The binder covered a broad surface of bacterial ureidoglycolate lyase, spanning a largely hydrophobic patch, two exposed strand edges, a charged pocket and adjoining loops. In the 63-residue starting minibinder, the first three strands lay over the patch, the fourth paired with both strand edges, and the tail followed the loops. All structures and binding changes were predicted computationally, not measured in the lab.

Target sequence: MPVPTEPVVFFKAPSCISGPNDPVVQPSHSTKLDWEAELGIVIGQPARQVSPDRALEHVAGYCIINDVSDRGFQFQSSQWDKAKSCDTFGPTGPYIVTKDEVGDPQSLAIWLEVNGDRRQESHTSQMIFSVAEIVSYVSHYMTLLPGDLIATGTPAGVGLGMKPEPIWLQPGDQIRIHIEKLGFQHQRVVAQV

Starting design: MRLIVDGYVFYLLDNGQIYARPARPDDDPDDPDDDDPPDDPMRRIALEGPDPEDGGVLFRDRR

Predicted structure:
């Protein structure tokens, strides 16, 4: 597989953000619900057209985000936002750890389990685009502001990528996420009522 | 929770929302803050790889 030269950039609606241990609600029209463990960057200073070697100066800290997705919605068009923005599709936290306390953001273990099965397991050194590269890249298309959250992409092991066929989240499933120094998340999947 | 970094105060609420405001001279990093939440727009920027068949993976490690 060729390594991408740039990421796809999109937004998650602010209304999708939920607590790190809040349920993930499967919408009634969702059939392909999926997980994505991601390192989150919390922007700490305004950043406009910043170079990679200055980019980390603009970070406040890091947290965990689960970039919950419905793959059915995602493949309807090139418009990713509708796949990533349903209520509860953005579990965030449990806390922000400052950049000084984290140190090197490219030196963190990351994993996710579904029902006790380890589905994602990697290290931030494997990120195709580093934190510095991401902050720099995005800052060339918008001014980043203090409090902005950037979800930086996910490792292999999402449900869509499972062989011999995809695995989707179902009501009753439990998701656990860890990123070194950043704590844990835990969500139960529930059906929309 | 609340923290102060580089002249800004950051809040992460139990519901996952993040807010930020400029720090004031009387902000104390060890003091709980009951200030009104800021009315700033909240932006949640996300990145994904372009390959739809692997779910947009952005890590080199495939296994």
């Amino acid at each position: 597989m060729p390594v991408p030269t740039e990421p796809v950039v999109f937004f998650k609606a602010p209304s999708c953000i939920s607590g790190p241990n809040d349920p993930v609600v499967q919408p009634s029209h969702s059939t392909k619900l999926d997980w994505e463990a991601e390192l989150g960057i919390v922007i700490g200073q305004p950043a406009r057209q910043v170079s990679p070697d200055r980019a980390l100066e603009h970070v406040a800290g890091y947290c965990i985000i689960n970039d919950v997705s419905d793959r059915g919605f995602q493949f309807q068009s090139s418009q990713w936002d509708k796949a990533k923005s349903c209520d509860t599709f953005g579990p965030t936290g449990p806390y922000i750890v400052t950049k000084d306390e984290v140190g090197d953001p490219q030196s963190l273990a990351i994993w996710l389990e579904v029902n006790g099965d380890r589905r994602q397991e990697s290290h931030t050194s494997q990120m195709i685009f580093s934190v510095a590269e991401i902050v720099s890249y995005v800052s060339h298309y918008m001014t980043l502001l203090p409090g902005d959250l950037i979800a930086t992409g996910t490792p292999a092991g999402v449900g869509l990528g499972m062989k011999p066929e995809p695995i989707w989240l179902q009501p009753g499933d439990q998701i656990r996420i860890h990123i070194e120094k950043l704590g844990f998340q835990h969500q139960r999947v529930v059906a929309q009522v | 929770m609340r923290l102060i970094v580089d002249g800004y105060v950051f809040y992460l609420l139990d519901n996952g929302q993040i807010y930020a405001r400029p720090a004031r001279p009387d902000d104390d990093p060890d003091d709980p803050d009951d200030d009104d939440p800021p009315d700033d727009p909240m932006r949640r920027i996300a990145l994904e790889g372009p390959d739809p068949e692997d779910g947009g993976v952005l890590f080199r490690d495939r296994r």

Each trial made one or two swaps in the baseline, the best design so far.

## Trial 1: V5I

With V5I in its first strand, the binder was predicted to bind about equally well. Isoleucine kept valine's contact with target A60 and also reached T98, but the baseline stood.

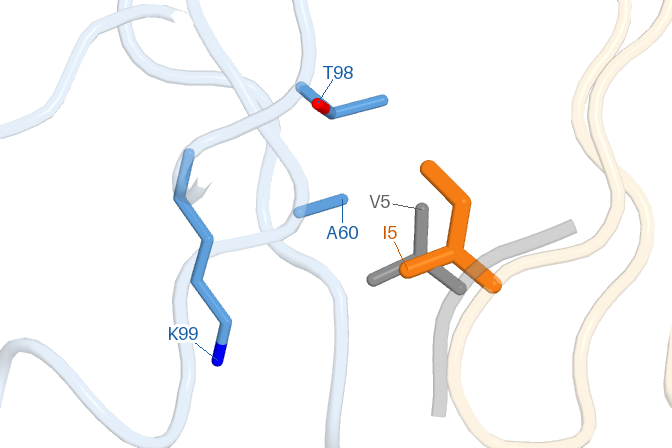
V5I is shown near target A60, T98 and K99, with the old side chain gray, the new one orange and target residues blue. The close-ups each come from a single predicted structure, whose polar contacts are dashed; only those that persist from model to model count as bonds in the text.

## Trial 2: R60Y

R60Y in the tail disfavored predicted binding and was dropped. Arginine had hydrogen-bonded to the backbone of target Q126, M127 and I128. Tyrosine instead lay against target residues including S122, H123 and P155, packing that apparently could not replace those bonds.

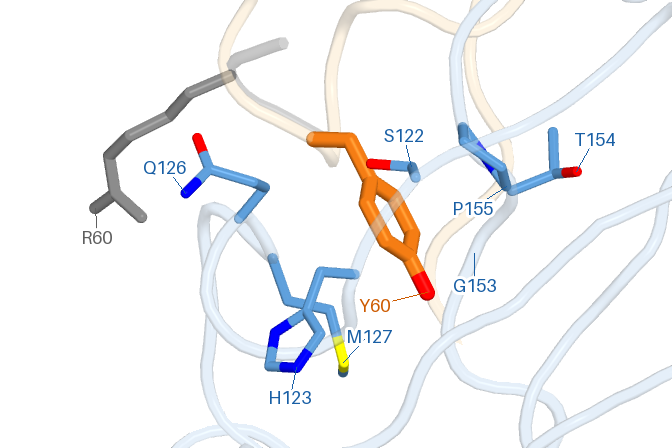
R60Y is shown with target S122, H123, Q126, M127 and P155.

## Trial 3: M42A and A46V

Against the baseline, the computed outcome of M42A with A46V was positive for binding. Loop residue 42, which had only grazed target P14, now rested on G147. In the fourth strand, valine kept the backbone bond to target F10 and added contact with F11. Either swap could have contributed, and both entered the baseline.

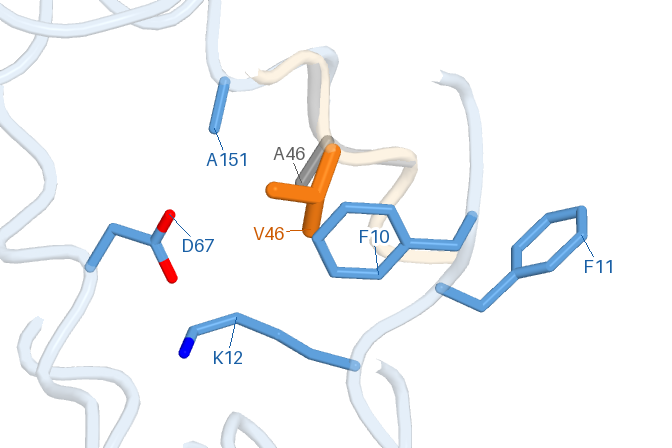
A46V is shown with target F10, F11 and K12.

## Trial 4: L12W and D61E

With L12W and D61E, the binder was predicted to bind worse, and neither was kept. In the second strand, tryptophan met target Y95 and I96 as leucine had, but binder M1 lost Y95. In the tail, glutamate gave up aspartate's hydrogen bond to target S122. The two effects could not be separated.

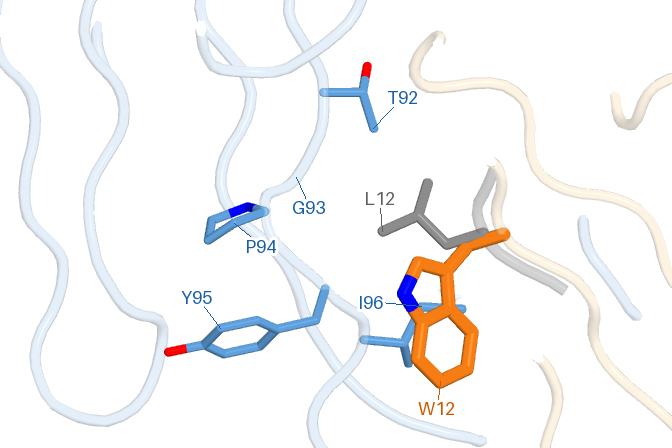
L12W is shown with target P94, Y95 and I96.

## Trial 5: R44K and F59Q

R44K and F59Q together had a neutral influence on predicted binding, leaving the baseline unchanged. Lysine in the fourth strand added packing against target K12. Glutamine in the tail lost the ring's contacts with target I110 and S122 but gained a backbone bond to T154, so gains and losses may have cancelled.

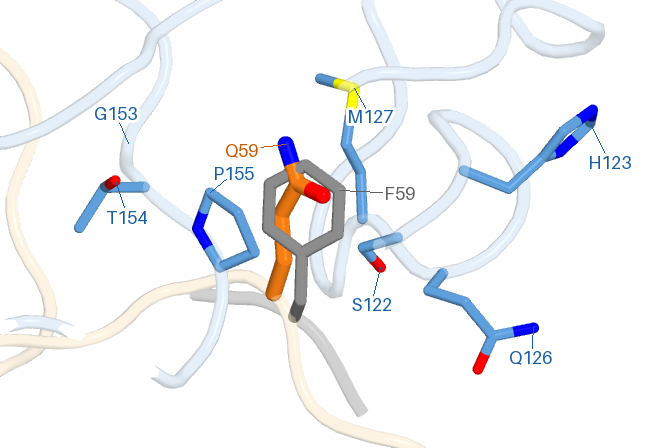
F59Q is shown with target S122, Q126, M127, T154 and P155.

## Trial 6: V5I and E53D

The computed outcome of V5I with E53D was flat, and neither was adopted. Isoleucine again reached target T98, while loop residue 53 only brushed target L160 with either acidic side chain.

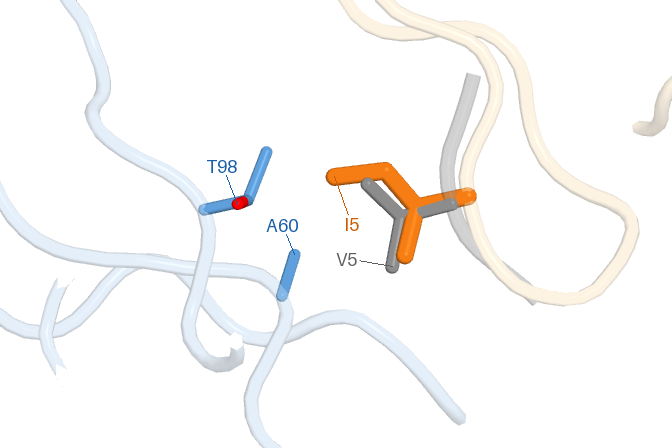
V5I is shown with target A60 and T98.

## Trial 7: A20I

With A20I, the binder was predicted to bind far worse, and the swap was discarded. Alanine in the third strand had sat against target P146. The variant could not be placed reliably, so its contacts were unknown, but a branched side chain probably lacked room there.

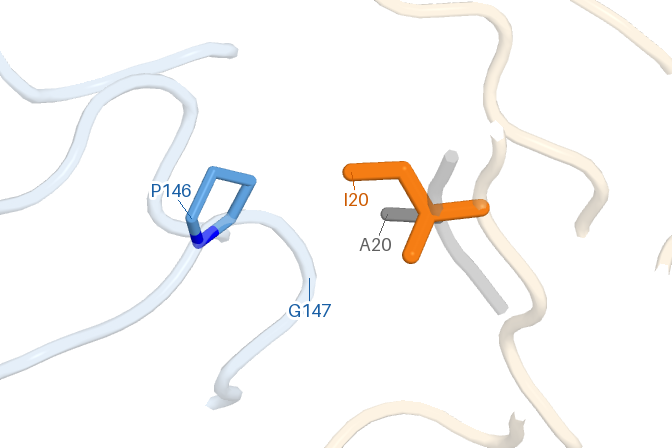
A20I is shown with target P146 and G147.

## Trial 8: D40E and E48P

D40E with E48P disfavored modelled binding, so the baseline stood. Loop residue 40 made no lasting target contact in either form. In the fourth strand, E48 had formed a backbone bond to target V8, a hydrogen bond to Q74 and salt bridges with R71 and K84. Proline, lacking both charge and an amide hydrogen, lost them all and was the likelier cause, though it was not tested alone.

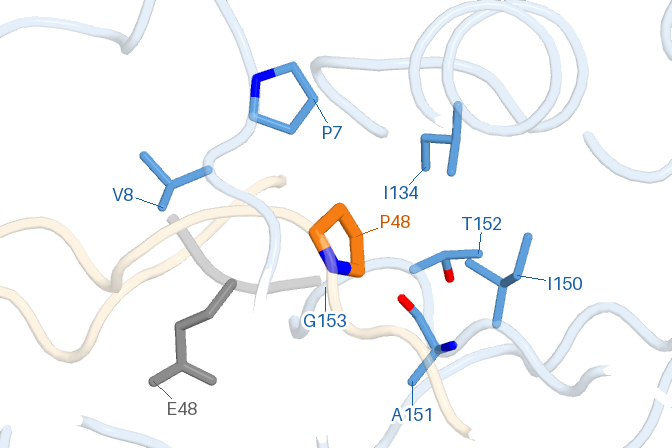
E48P is shown near target P7, V8 and A151, with the old binder laid onto the new pose.

## Trial 9: E48D

Compared with the baseline, E48D was flat for computed binding and was not kept. The shorter acid lost target R71 and Q74 but retained the V8 backbone bond and K84 salt bridge, which may have been enough at this pocket.

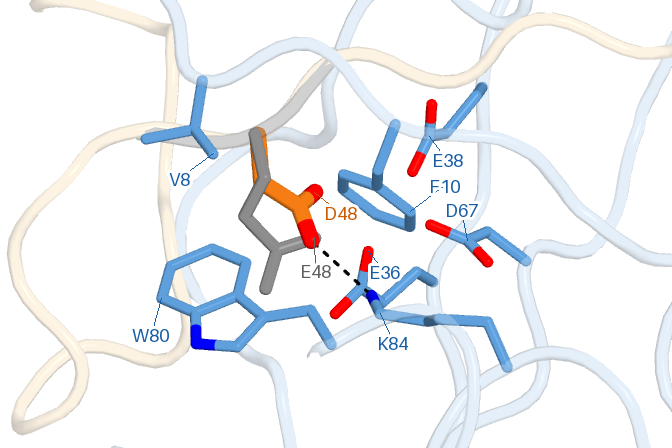
E48D is shown with target V8, F10, W80 and K84.

## Trial 10: G16R and G55N

With G16R and G55N, the binder was expected to bind far worse, and both were dropped. G16 in the third strand had skimmed target I17, S18 and G19, while G55 in a loop lay near target R71 and V158. No dependable arrangement emerged for the variant. Either site may have needed glycine's small size or backbone freedom.

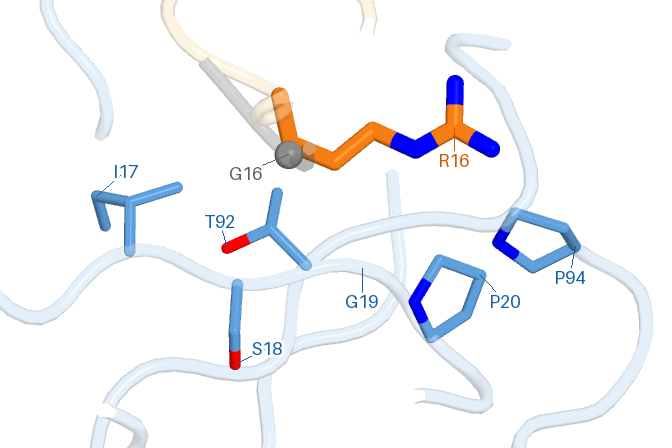
G16R is shown with target I17, S18, G19 and T92.

## Trial 11: R43K and R60Y

R43K with R60Y disfavored predicted binding, and the baseline held. Lysine at loop position 43 preserved the salt bridge to target D148 and the bonds to T143 and L149. Tyrosine again forfeited the bonds to target Q126, M127 and I128, and its earlier result alone made it the likelier cause.

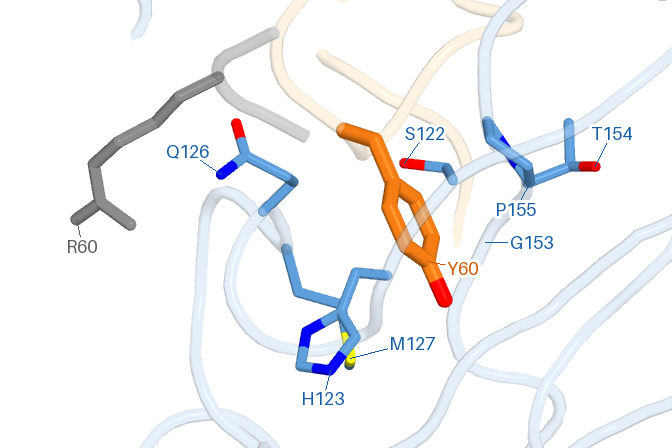
R60Y is shown near target H123, Q126 and M127, with the old binder laid onto the new pose.

## Trial 12: R44T

The computed outcome of R44T was strongly positive for binding, and it joined the baseline. Threonine kept the backbone bond to target K12 and contacts with I17 and L149, and added packing against K12. Lysine had done likewise in trial 5, so contacts alone did not explain the gain. Plausibly, β-branched threonine steadied the fourth strand while removing a positive charge beside target K12.

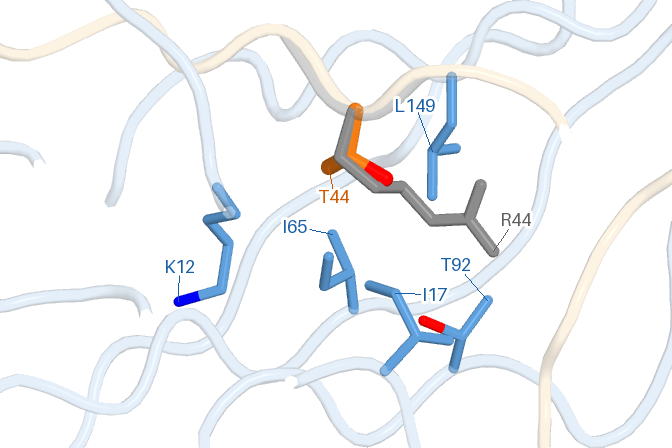
R44T is shown with target K12, I17 and L149.

## Trial 13: L47V

With L47V in the fourth strand, the binder was predicted to bind about as well as the new baseline, so leucine stayed. Valine lost target V9 but still touched P7, I134 and T152, and gained a backbone bond to G153.

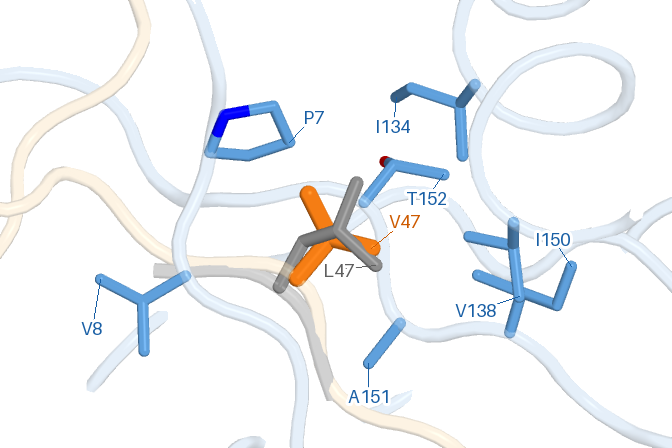
L47V is shown with target P7, I134, A151 and T152.

## Trial 14: G49S

G49S, just past the fourth strand, was neutral for modelled binding and was not adopted. Glycine had lightly touched target W80, and serine added only glancing contacts with P4 and V8.

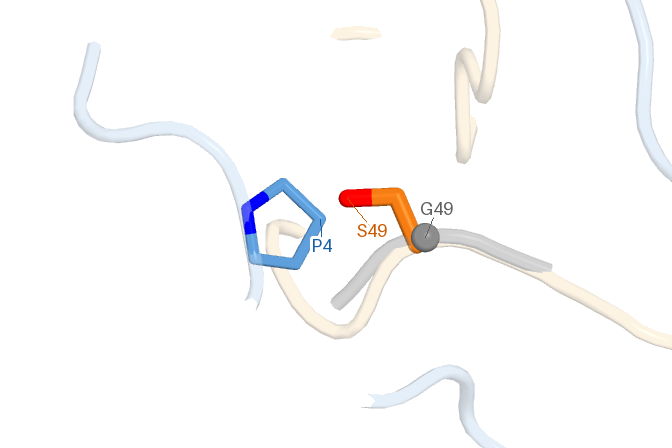
G49S is shown with target P4.

## Trial 15: I18K

Against the baseline, I18K in the third strand gave a flat computed outcome, and isoleucine remained. Lysine lost target I96 and G147, keeping only L149. The contacts did not explain this tolerance.

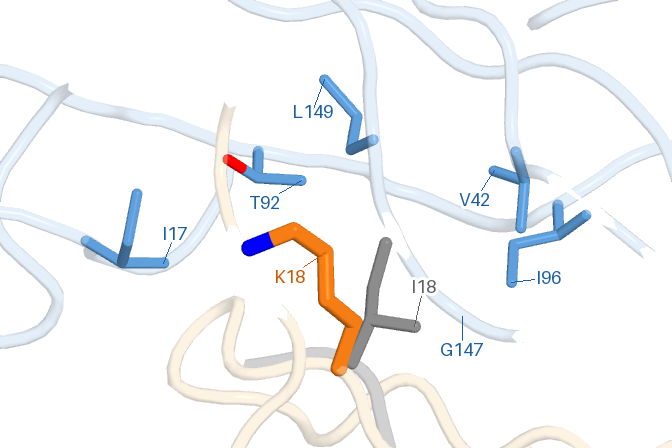
I18K is shown with target I96, G147 and L149.

## Trial 16: V46A

With the reversion V46A, the binder was predicted to bind about equally well, and valine stayed. Alanine lost target F11 but kept the backbone bond to F10. This suggested that M42A had mattered more in trial 3, although the baseline had since acquired T44.

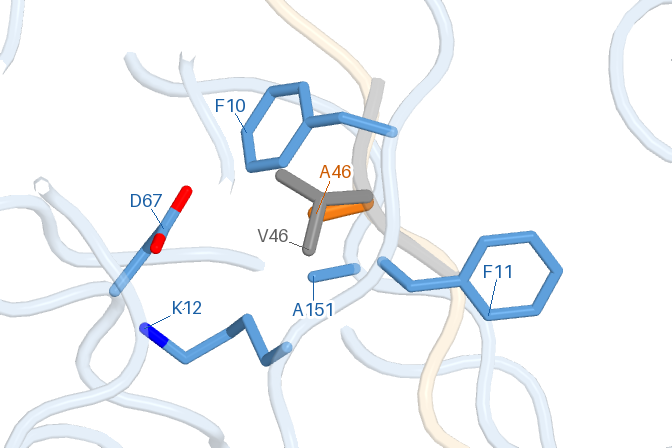
V46A is shown with target F10, F11 and K12.

## Trial 17: A42L and V46A

A42L with V46A disfavored predicted binding, and neither was kept. Leucine still touched target G147, and alanine again lost target F11. Since V46A alone had been neutral, leucine was the probable cause. The contacts showed no reason, but this result and the earlier one with methionine suggested that position 42 suited a small residue.

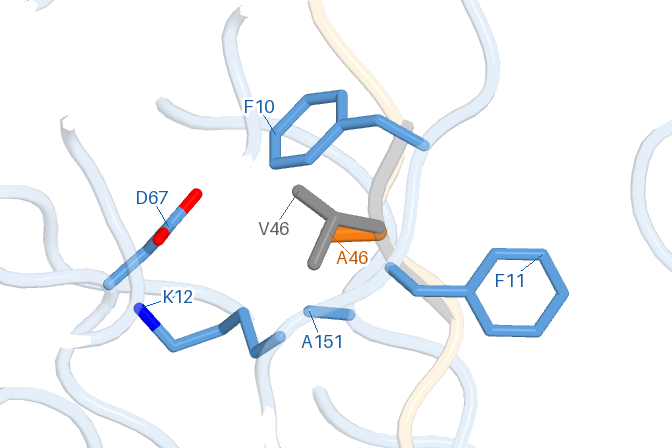
V46A is shown with target F10, F11, K12 and A151.

## What the predictions favored

The best design came from trial 12, carried M42A, R44T and A46V, and was predicted to bind far better than the start, with a confidently modelled interface.

Final design: MRLIVDGYVFYLLDNGQIYARPARPDDDPDDPDDDDPPDDPARTIVLEGPDPEDGGVLFRDRR

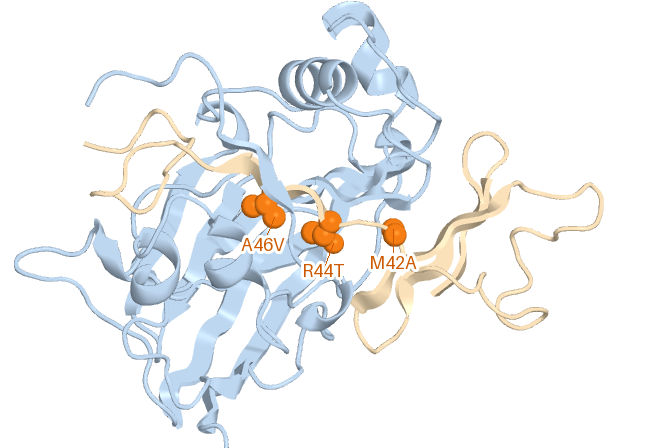
The final complex is shown with the target pale blue, the binder pale orange and the side chains changed by M42A, R44T and A46V as orange spheres.

The predictions favored a binder whose residues 43 to 48 paired with the target backbone along V8 to K12 and L149 to A151. Threonine at 44 gave the clearest gain, and alanine appeared preferable at 42. The segment also carried a positive residue at 43 for target D148, hydrophobic residues at 45 to 47, with some latitude in size at 46 and 47, and either acid at 48 for target K84.

On the flanks, binder Y8, F10 and L12 covered the hydrophobic patch, while L58, F59 and R60 held the target loops, although positions 8, 10, 45 and 58 were never varied. The predictions favored keeping alanine at 20 and arginine at 60, avoiding isoleucine and tyrosine respectively. Less certainly, because the swaps came in pairs, they favored keeping G16, G55, L12 and D61 and avoiding proline at 48.